Shaping a nanobody against the methyltransferase RlmH

An aspartate in a loop of the target offered a binder two kinds of grip, a charged side chain and an accessible backbone. The target was RlmH, a putative rRNA large subunit m3Psi methyltransferase from Pseudomonadota, and the binder was a 123-residue nanobody. Every structure and binding outcome described here was computed, and none was measured.

Target sequence: MRRREGEAILAALPPGALVIALDLGGHMPDSEALAGLVARWEESGKTLAYVIGGAEGLDPSVQARADQRLSLGPMTWPHFLVRGLLAEQLYRAQAIRTGHPYHRAWRP

Starting nanobody: QVQLVESGGGLVQAGGSLRLSCTASGRTSSIGAMAWFRQAPGKERDRVSAIIIDNGGTWYHDSVKGRFTISRDNAKNTVYLQMNSLKPEDTAVYYCAAADPLGSLDPSLIDYWGQGTQVTVSS

A model of the two together, with the target as the first chain:
């Protein structure tokens, strides 16, 4: 049940973590905006905890705990692919910040 | 810009209750979440409770769960914190905070703060 999953997530969070919740209702940054957000999160010095809801999404209590709510887009993705999409976007954010050509190669 | 004005603080005996209010003005349609923080002398500003504007989801720090209730009146752009069964350790300056959809509720990243209202709980 989503509430019990939410309670388990909240109990498992590191103390003082900066929590980023992935949810369809979250803000949808483009790649450059995400790179800026990641830089600000890293400047906080806190442990970054990314939380991904199950098939029915995150409980509202987890959303309210989150320091930031994000969406990877309007499409529905299987949960295991969401982890891959997140990893790719975080790598791209780092590439943008360092000037790595990976980002430019994405645009044909 | 968004301005936040807190009210309702004061002196109360242990076991008592207070209700804090925070009224937002300015570009309030851009607010995605609101929260209450508190700061005791010599301590960092800690998040006490938060509410998500679009779905009403709430969160409470364990130290206040069951005693404090956050609520919102969307028509008045006002958020409340009902504080019951108050203890001396609840003594702090209480701050209202707001984040737009791109913003954060992490205290080092928050865009909008109120001026704070003092709550003092005597034993």
């Amino acid at each position: 049940m989503r509430r019990r999953e939410g309670e388990a997530i909240l109990a498992a969070l590191p103390p003082g973590a900066l929590v980023i919740a992935l949810d369809l209702g979250g803000h949808m940054p483009d790649s450059e905006a995400l790179a800026g957000l990641v830089a600000r999160w890293e400047e906080s010095g806190k442990t970054l905890a990314y939380v991904i809801g199950g098939a029915e999404g995150l409980d509202p209590s987890v959303q309210a705990r989150a320091d930031q709510r994000l969406s990877l887009g309007p499409m529905t993705w299987p949960h295991f692919l969401v982890r891959g999409l997140l990893a790719e976007q975080l790598y791209r954010a780092q590439a943008i910040r360092t000037g790595h050509p990976y980002h430019r190669a994405w645009r044909p | 810009q968004v301005q936040l004005v807190e009210s309702g603080g004061g002196l109360v005996q242990a076991g008592g209750s207070l209700r804090l209010s925070c009224t937002a003005s300015g570009r309030t349609s851009s607010i995605g979440a609101m929260a209450w923080f508190r700061q005791a002398p010599g301590k960092e500003r800690d998040r006490v409770s938060a509410i998500i504007i679009d779905n009403g989801g709430t969160w409470y720090h364990d130290s206040v769960k069951g005693r404090f209730t956050i609520s919102r009146d969307n028509a008045k752009n006002t958020v409340y914190l009902q504080m019951n069964s108050l203890k001396p350790e609840d003594t702090a300056v209480y701050y209202c905070a707001a984040a737009d959809p791109l913003g954060s509720l992490d205290p080092s990243l928050i865009d909008y703060w109120g001026q704070g209202t003092q709550v003092t709980v005597s034993s």

Numbering runs sequentially along each chain and follows no antibody scheme. That aspartate, Asp67, formed a salt bridge with the binder's framework Arg47 and hydrogen-bonded through its backbone to Ser104 and Leu105 of the binding loop CDR3. From CDR2, Ile52, Asn55 and Trp59 met the target helix around Gln63 and Ala64. Each variant was built on the working design, the best so far, and compared with it.

The first variant combined L102Q and S108R in CDR3. Leu102 had rested on the target's His27 and made a backbone hydrogen bond to Gln68, while Ser108 grazed the target's Ser44. The predicted binding outlook was strongly positive, and this became the working design. Gln102 kept the old contacts and added the target's Gly26. Arg108 formed a salt bridge with the target's Glu43 and a hydrogen bond to the Arg40 backbone. Longer, polar side chains may have outweighed the loss of a salt bridge between binder Asp54 and target Arg69.

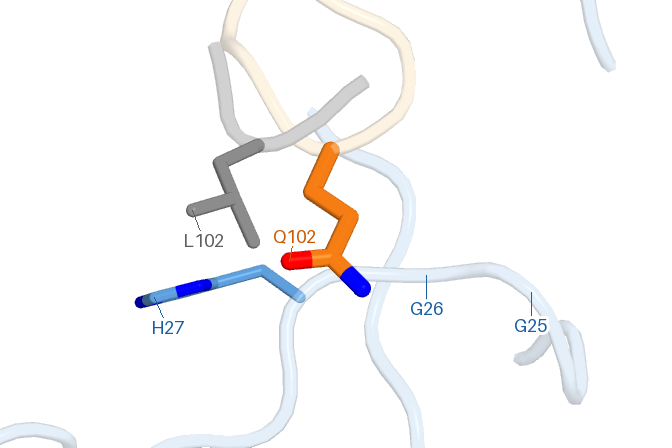
L102Q beside the target's Gly25, Gly26 and His27, with the old binder laid onto the new pose, the old side chain gray, the new one orange and target residues blue. Each close-up shows one of several predicted models, with close polar atoms joined by dashes; the text follows the consensus of the predictions, so the two can differ.

Next came T58Y in CDR2 with G103S, R108T and L109I in CDR3. Arg108 held the target's Glu43 and Arg40, while the other positions made only glancing contact. In the model, the set appeared to impair binding and was dropped. Thr108, short and uncharged, had no steady partner, and the binder's Gln102 lost its backbone bond to Gln68. Either loss could have contributed.

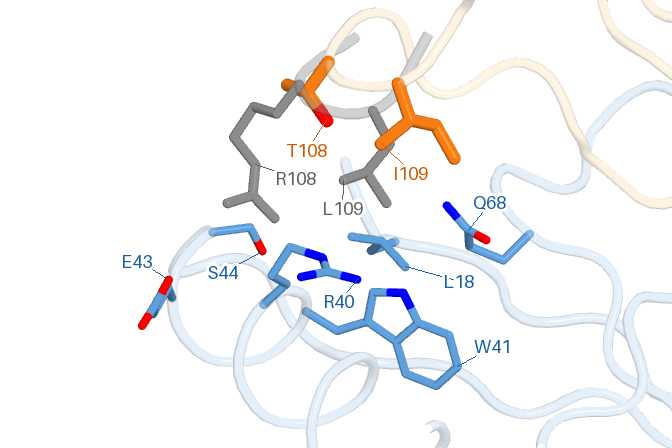
R108T and L109I near the target's Arg40, Glu43, Ser44 and Gln68.

Another variant joined N55T, G57W, G103Y and L109F. Asn55 had packed against the target's Pro60 and hydrogen-bonded to Gln63, and the rest touched the target lightly. The binder was predicted to be far less sticky. No reliable pose emerged, perhaps because aromatic rings could not fit where glycines had been.

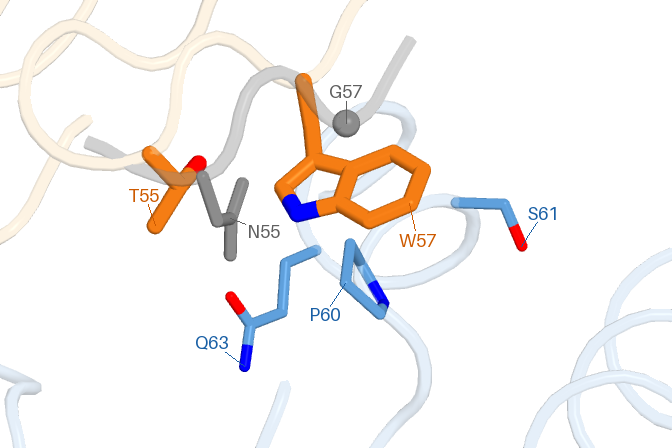
G57W and N55T near the target's Pro60, Ser61 and Gln63.

G57F was then tried with G103P, L105F and D106L. Leu105 shared a backbone hydrogen bond with the target's Asp67, which Asp106 brushed, and both glycines skimmed the surface. These changes likely made a much looser binder, with no dependable placement. Proline restricts the backbone and lacks an amide hydrogen, so it may have distorted CDR3, although any of the substitutions could have been responsible.

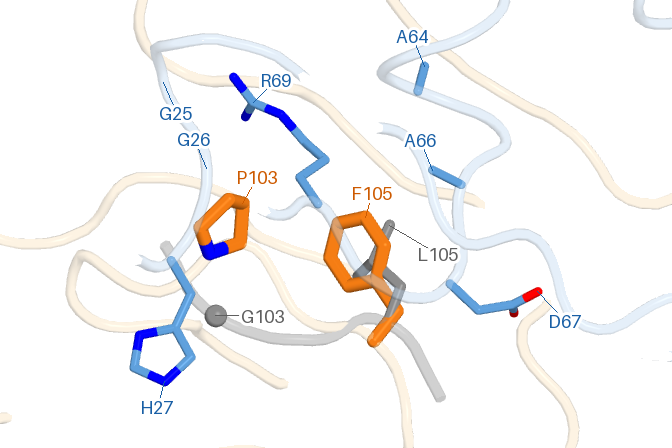
G103P and L105F near the target's His27, Ala64, Asp67 and Arg69.

The combination N55D, G57A, G103M and L105F altered the same glycines, along with the residues bonded to the target's Gln63 and Asp67. Its computed outlook was strongly negative, and its pose was uncertain. Among several possible causes, aspartate cannot donate a side-chain hydrogen bond as asparagine can.

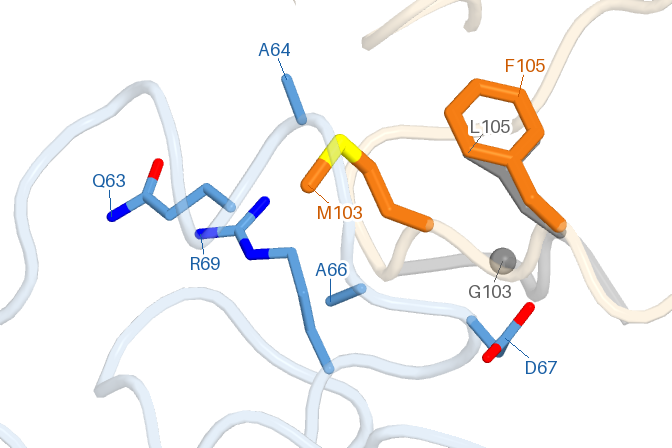
G103M and L105F near the target's Gln63, Ala64, Asp67 and Arg69.

The next variant carried A33V in CDR1, T58L, P101Y and Q102S. Ala33 had no steady contact, and Thr58 grazed the target helix. Pro101 bonded through its backbone to the target's Arg69, and Gln102 lay on Gly26 and His27. The set appeared to improve predicted binding and became the working design. Tyr101 retained the backbone bond, packed against the target's Asp23, Gly25 and Arg69, and hydrogen-bonded to Asp23 and Gln63. Ser102 stayed on His27, and the binder's Gly103 gained a backbone bond to Arg69. A ring tipped with a hydroxyl plausibly suited this polar patch, though its effect was not isolated.

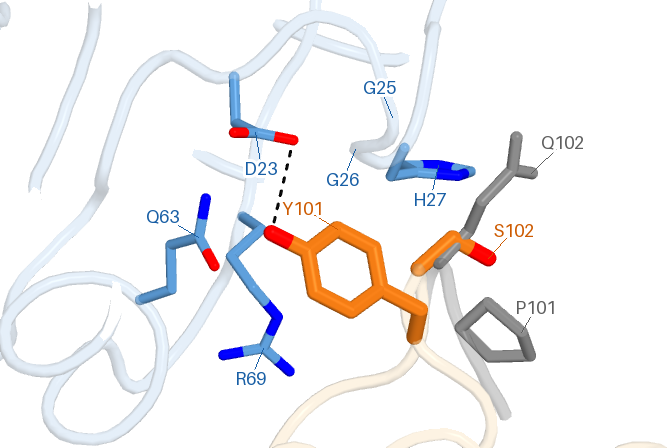
Q102S and P101Y among the target's Asp23, Gly25, His27, Gln63 and Arg69.

I52N and L105V replaced an isoleucine packed against the target's Gln63 and Ala64 and the leucine bonded to Asp67. The model rendered this binder much less sticky and could not place it with confidence. A polar amide may have been a poor cover for alanine's methyl group, or valine's branching near the backbone may have strained CDR3.

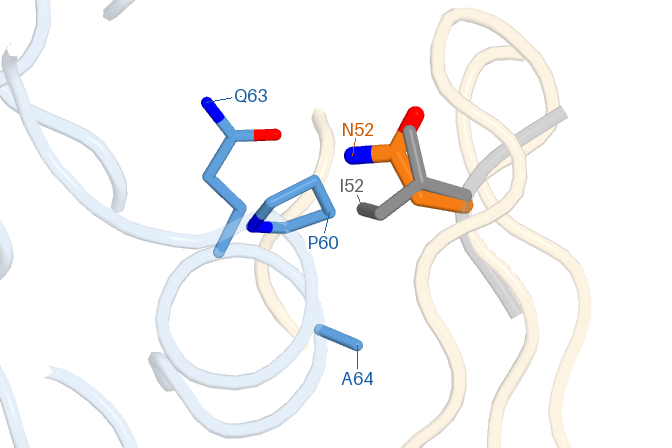
I52N near the target's Pro60, Gln63 and Ala64, with the variant laid onto the earlier design's pose.

N55L and L58Y changed the CDR2 asparagine that met the target's Pro60 and Gln63, and a leucine at the edge of the same helix. The pair likely loosened binding greatly, leaving no trustworthy pose. Leucine approximates asparagine's shape but cannot reproduce its side-chain hydrogen bond, which offered one explanation.

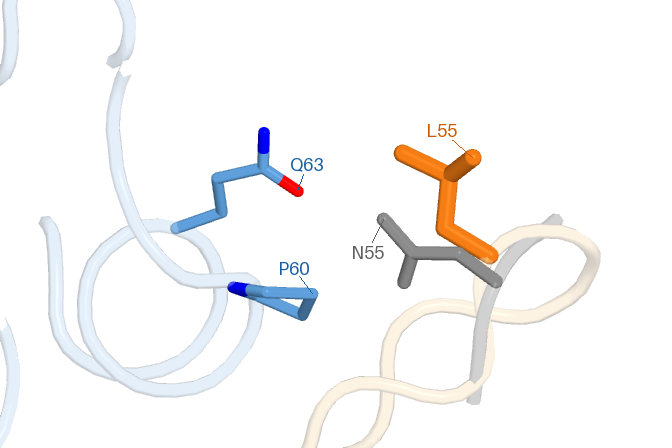
N55L near the target's Pro60 and Gln63, with the variant laid onto the earlier design's pose.

G57D was paired with S102T. Gly57 lay lightly against the target's Pro60, Ser61 and Ala64, while Ser102 contacted His27 and Gln68. The predicted outlook was sharply negative, with no settled pose. Glycine permits backbone angles that other residues resist, so CDR2 may have needed it, but the threonine could not be excluded.

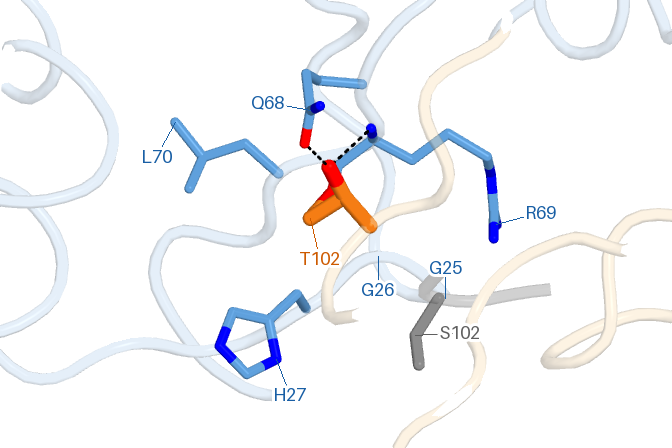
S102T near the target's Gly26, His27, Gln68 and Arg69.

G57S and Y101L changed that glycine again, together with the tyrosine bonded to the target's Asp23, Gln63 and Arg69. They appeared to impair modelled binding severely. Ser57 packed on the target's Pro60, but the binder's Asn55 lost that contact, and Leu101 only skimmed the tyrosine's site. Losing both ring and hydroxyl probably cost more than the scattered new contacts returned.

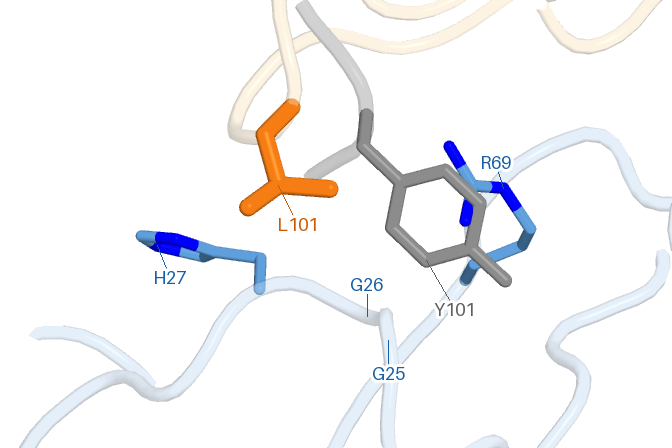
Y101L near the target's Gly25, His27 and Arg69, with the old binder laid onto the new pose.

V33I accompanied N55L in another variant. Val33 just reached the target's Arg69, and Asn55 bonded to Gln63. The binder was computed to be far less sticky and had no reliable pose. A repeat of this result with a different partner substitution strengthened the suspicion against Leu55.

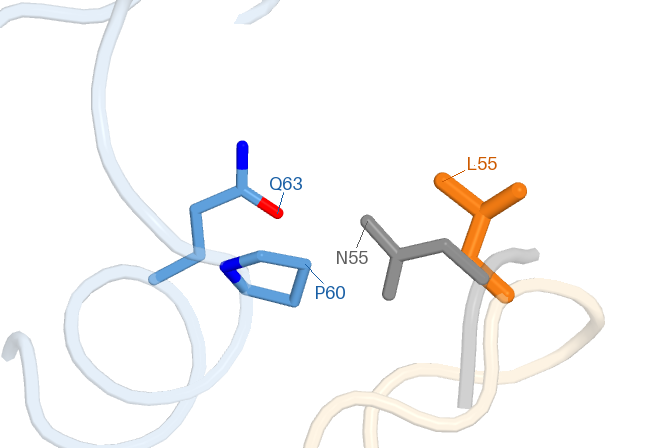
N55L beside the target's Pro60 and Gln63, with the variant laid onto the earlier design's pose.

S104T and L105R altered neighboring CDR3 residues, both hydrogen-bonded to the backbone of the target's Asp67. The result was likely a far looser binder, whose placement was unresolved. Arginine might seem a natural partner for aspartate, but the binder's Arg47 already served that role, and the target's Arg65 and Arg69 could have repelled more positive charge.

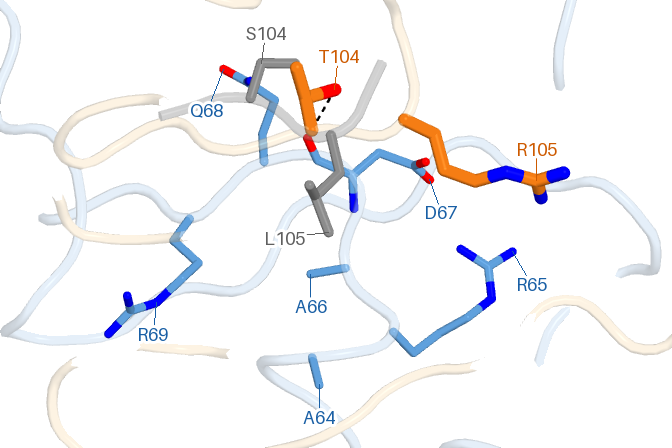
L105R and S104T near the target's Arg65, Asp67 and Arg69.

L58A and L105Y changed the leucine grazing the target helix and the one bonded to Asp67. The computed outlook was heavily negative. Tyr105 packed along the target's Asp67, Gln68 and Arg69 but lacked the backbone bond, and the binder's Tyr101 lost its hold on Asp23 and Gly25. The larger ring seemed to have shifted the loop, so added packing came at the expense of established contacts.

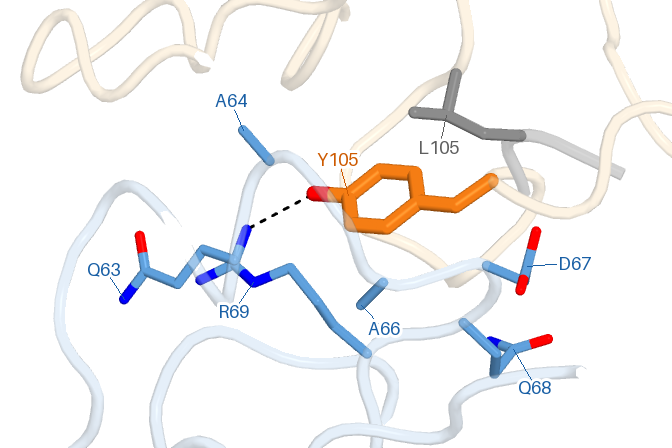
L105Y near the target's Asp67, Gln68 and Arg69.

D106V and I110V followed in CDR3. Asp106 lay loosely beside the target's Leu18 and Asp67, and Ile110 had no steady contact. The pair appeared to improve predicted binding and was carried forward as the working design. Val106 packed on the target's Leu18, and the binder's Leu105 settled against Asp67, while Val110 stayed out of contact. Ser104 and Arg108 lost their hydrogen bonds to the target backbone. Replacing an acid near another acid with a small hydrophobic group probably helped, although the substitutions were not tested apart.

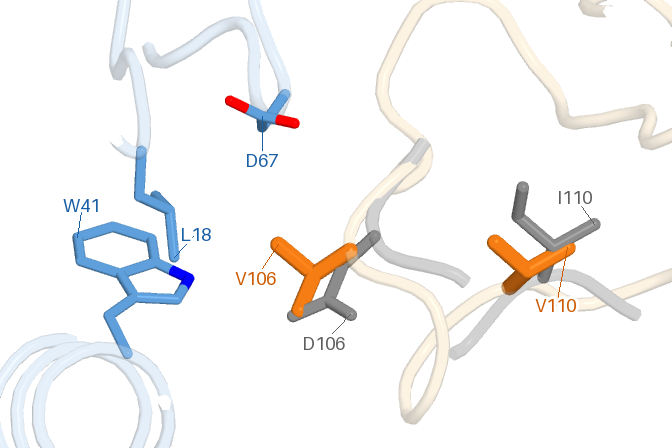
D106V and I110V with the target's Leu18, Trp41 and Asp67.

G103Q and L105H replaced residues whose backbones bonded to the target's Arg69 and Asp67, respectively. They rendered the modelled binder much less sticky, with no convincing pose. Backbone bonds do not involve side chains directly, but they require a precise loop shape, which these substitutions may have disturbed.

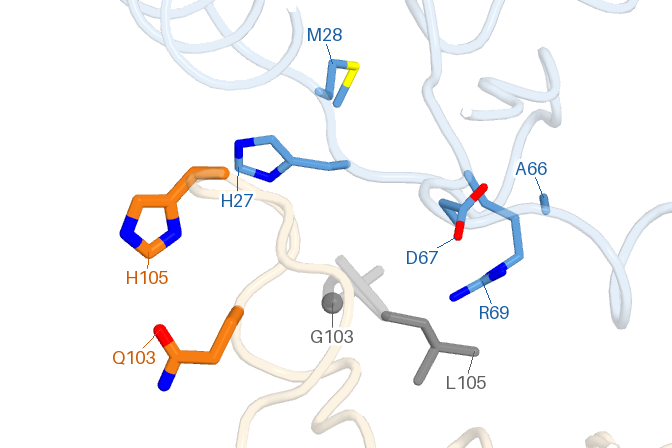
L105H and G103Q near the target's His27, Asp67 and Arg69, with the variant laid onto the earlier design's pose.

A broader variant combined N55S, Y101T, S102Q and L105Y. The old residues touched the target's Gln63, Asp23, His27 and Asp67, among others. It was predicted to bind far more loosely and could not be placed reliably. Gln102 had been accommodated before, so suspicion fell mainly on the other substitutions.

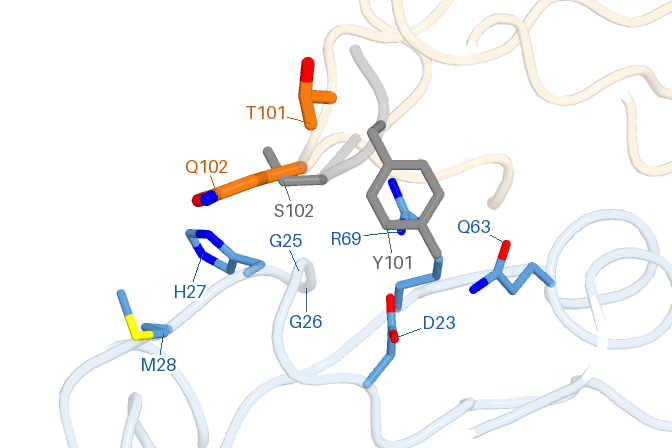
S102Q and Y101T near the target's Asp23, His27, Gln63 and Arg69.

Y101K and S102F changed the tyrosine reaching the target's Asp23 and Gln63 and the serine on Gly26 and His27. The predicted outlook was strongly negative. Both positions kept their backbone bonds, but Lys101 reproduced none of the tyrosine's side-chain contacts, and Phe102 turned to the target's Leu70 and Ser71. Backbone pairing here was apparently not enough.

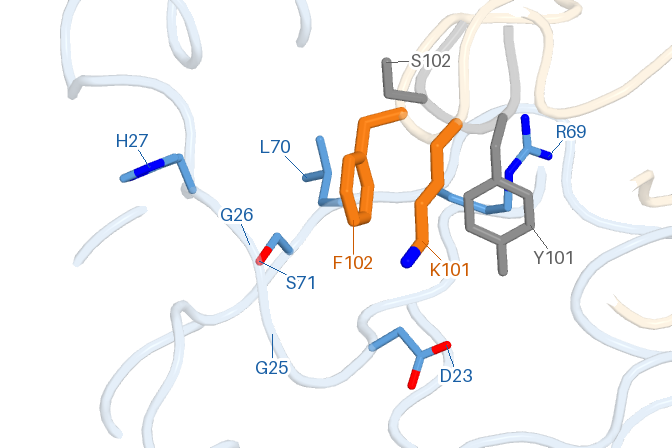
S102F and Y101K near the target's Asp23, His27, Arg69, Leu70 and Ser71.

L58V and S102R altered the leucine at the fringe of the target helix and the same serine. They appeared to have essentially no effect on predicted binding, and the working design stayed as it was. Val58 remained peripheral, and Arg102 preserved the contacts with the target's Gly26, His27 and Gln68, suggesting room for a long, flexible side chain.

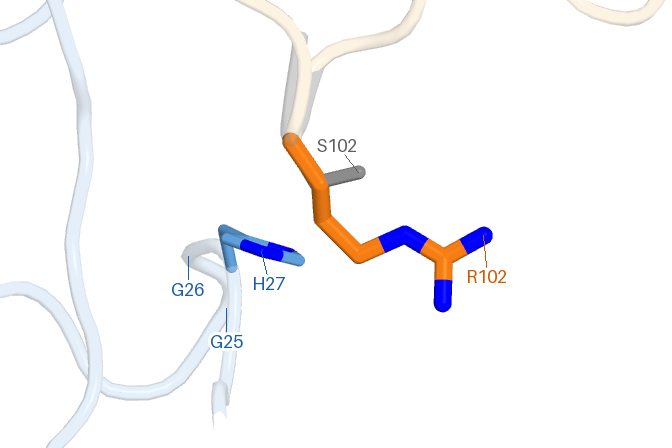
S102R beside the target's Gly25, Gly26 and His27.

The best design overall carried A33V, T58L, P101Y, L102S, D106V, S108R and I110V. It was predicted to bind far better than the starting nanobody, with a confidently modelled interface.

Final nanobody: QVQLVESGGGLVQAGGSLRLSCTASGRTSSIGVMAWFRQAPGKERDRVSAIIIDNGGLWYHDSVKGRFTISRDNAKNTVYLQMNSLKPEDTAVYYCAAADYSGSLVPRLVDYWGQGTQVTVSS

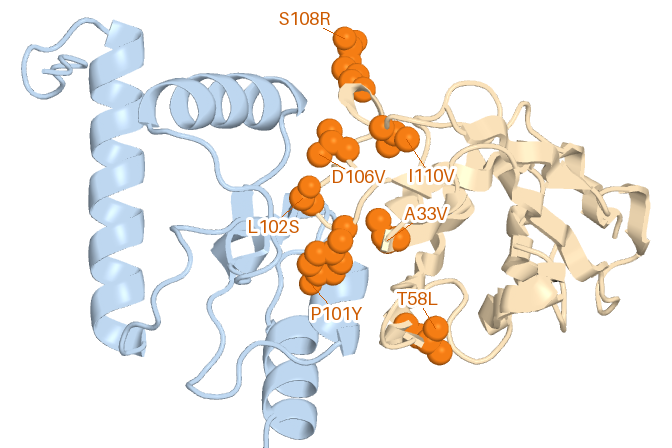
The whole final complex, with the target pale blue, the binder pale orange and side chains that differ from the start as orange spheres.

The predictions favored a CDR3 whose backbone paired with the target from Asp67 to Arg69. On that loop they favored tyrosine at 101, to pack and hydrogen-bond around the target's Asp23 and Gln63, glycine at 103, leucine at 105, and a small hydrophobic residue at 106 against the target's Leu18. Position 102 accepted serine, glutamine or arginine beside the target's His27. Arginine at 108 accompanied an early gain, although it was not among the main contacts of the final interface.

Outside CDR3, the favored binder kept Arg47 paired with the target's Asp67, the hydrophobic Ala50, Ile52 and Trp59 around Ala64, and the amide of Asn55 on Gln63. The predictions argued against bulk that displaces CDR3 and against replacing the binder's Asn55, Gly57, Tyr101, Gly103 or Leu105. Every variant that replaced one of these fared worse, though always in company with other substitutions, so each position's individual importance remained an inference.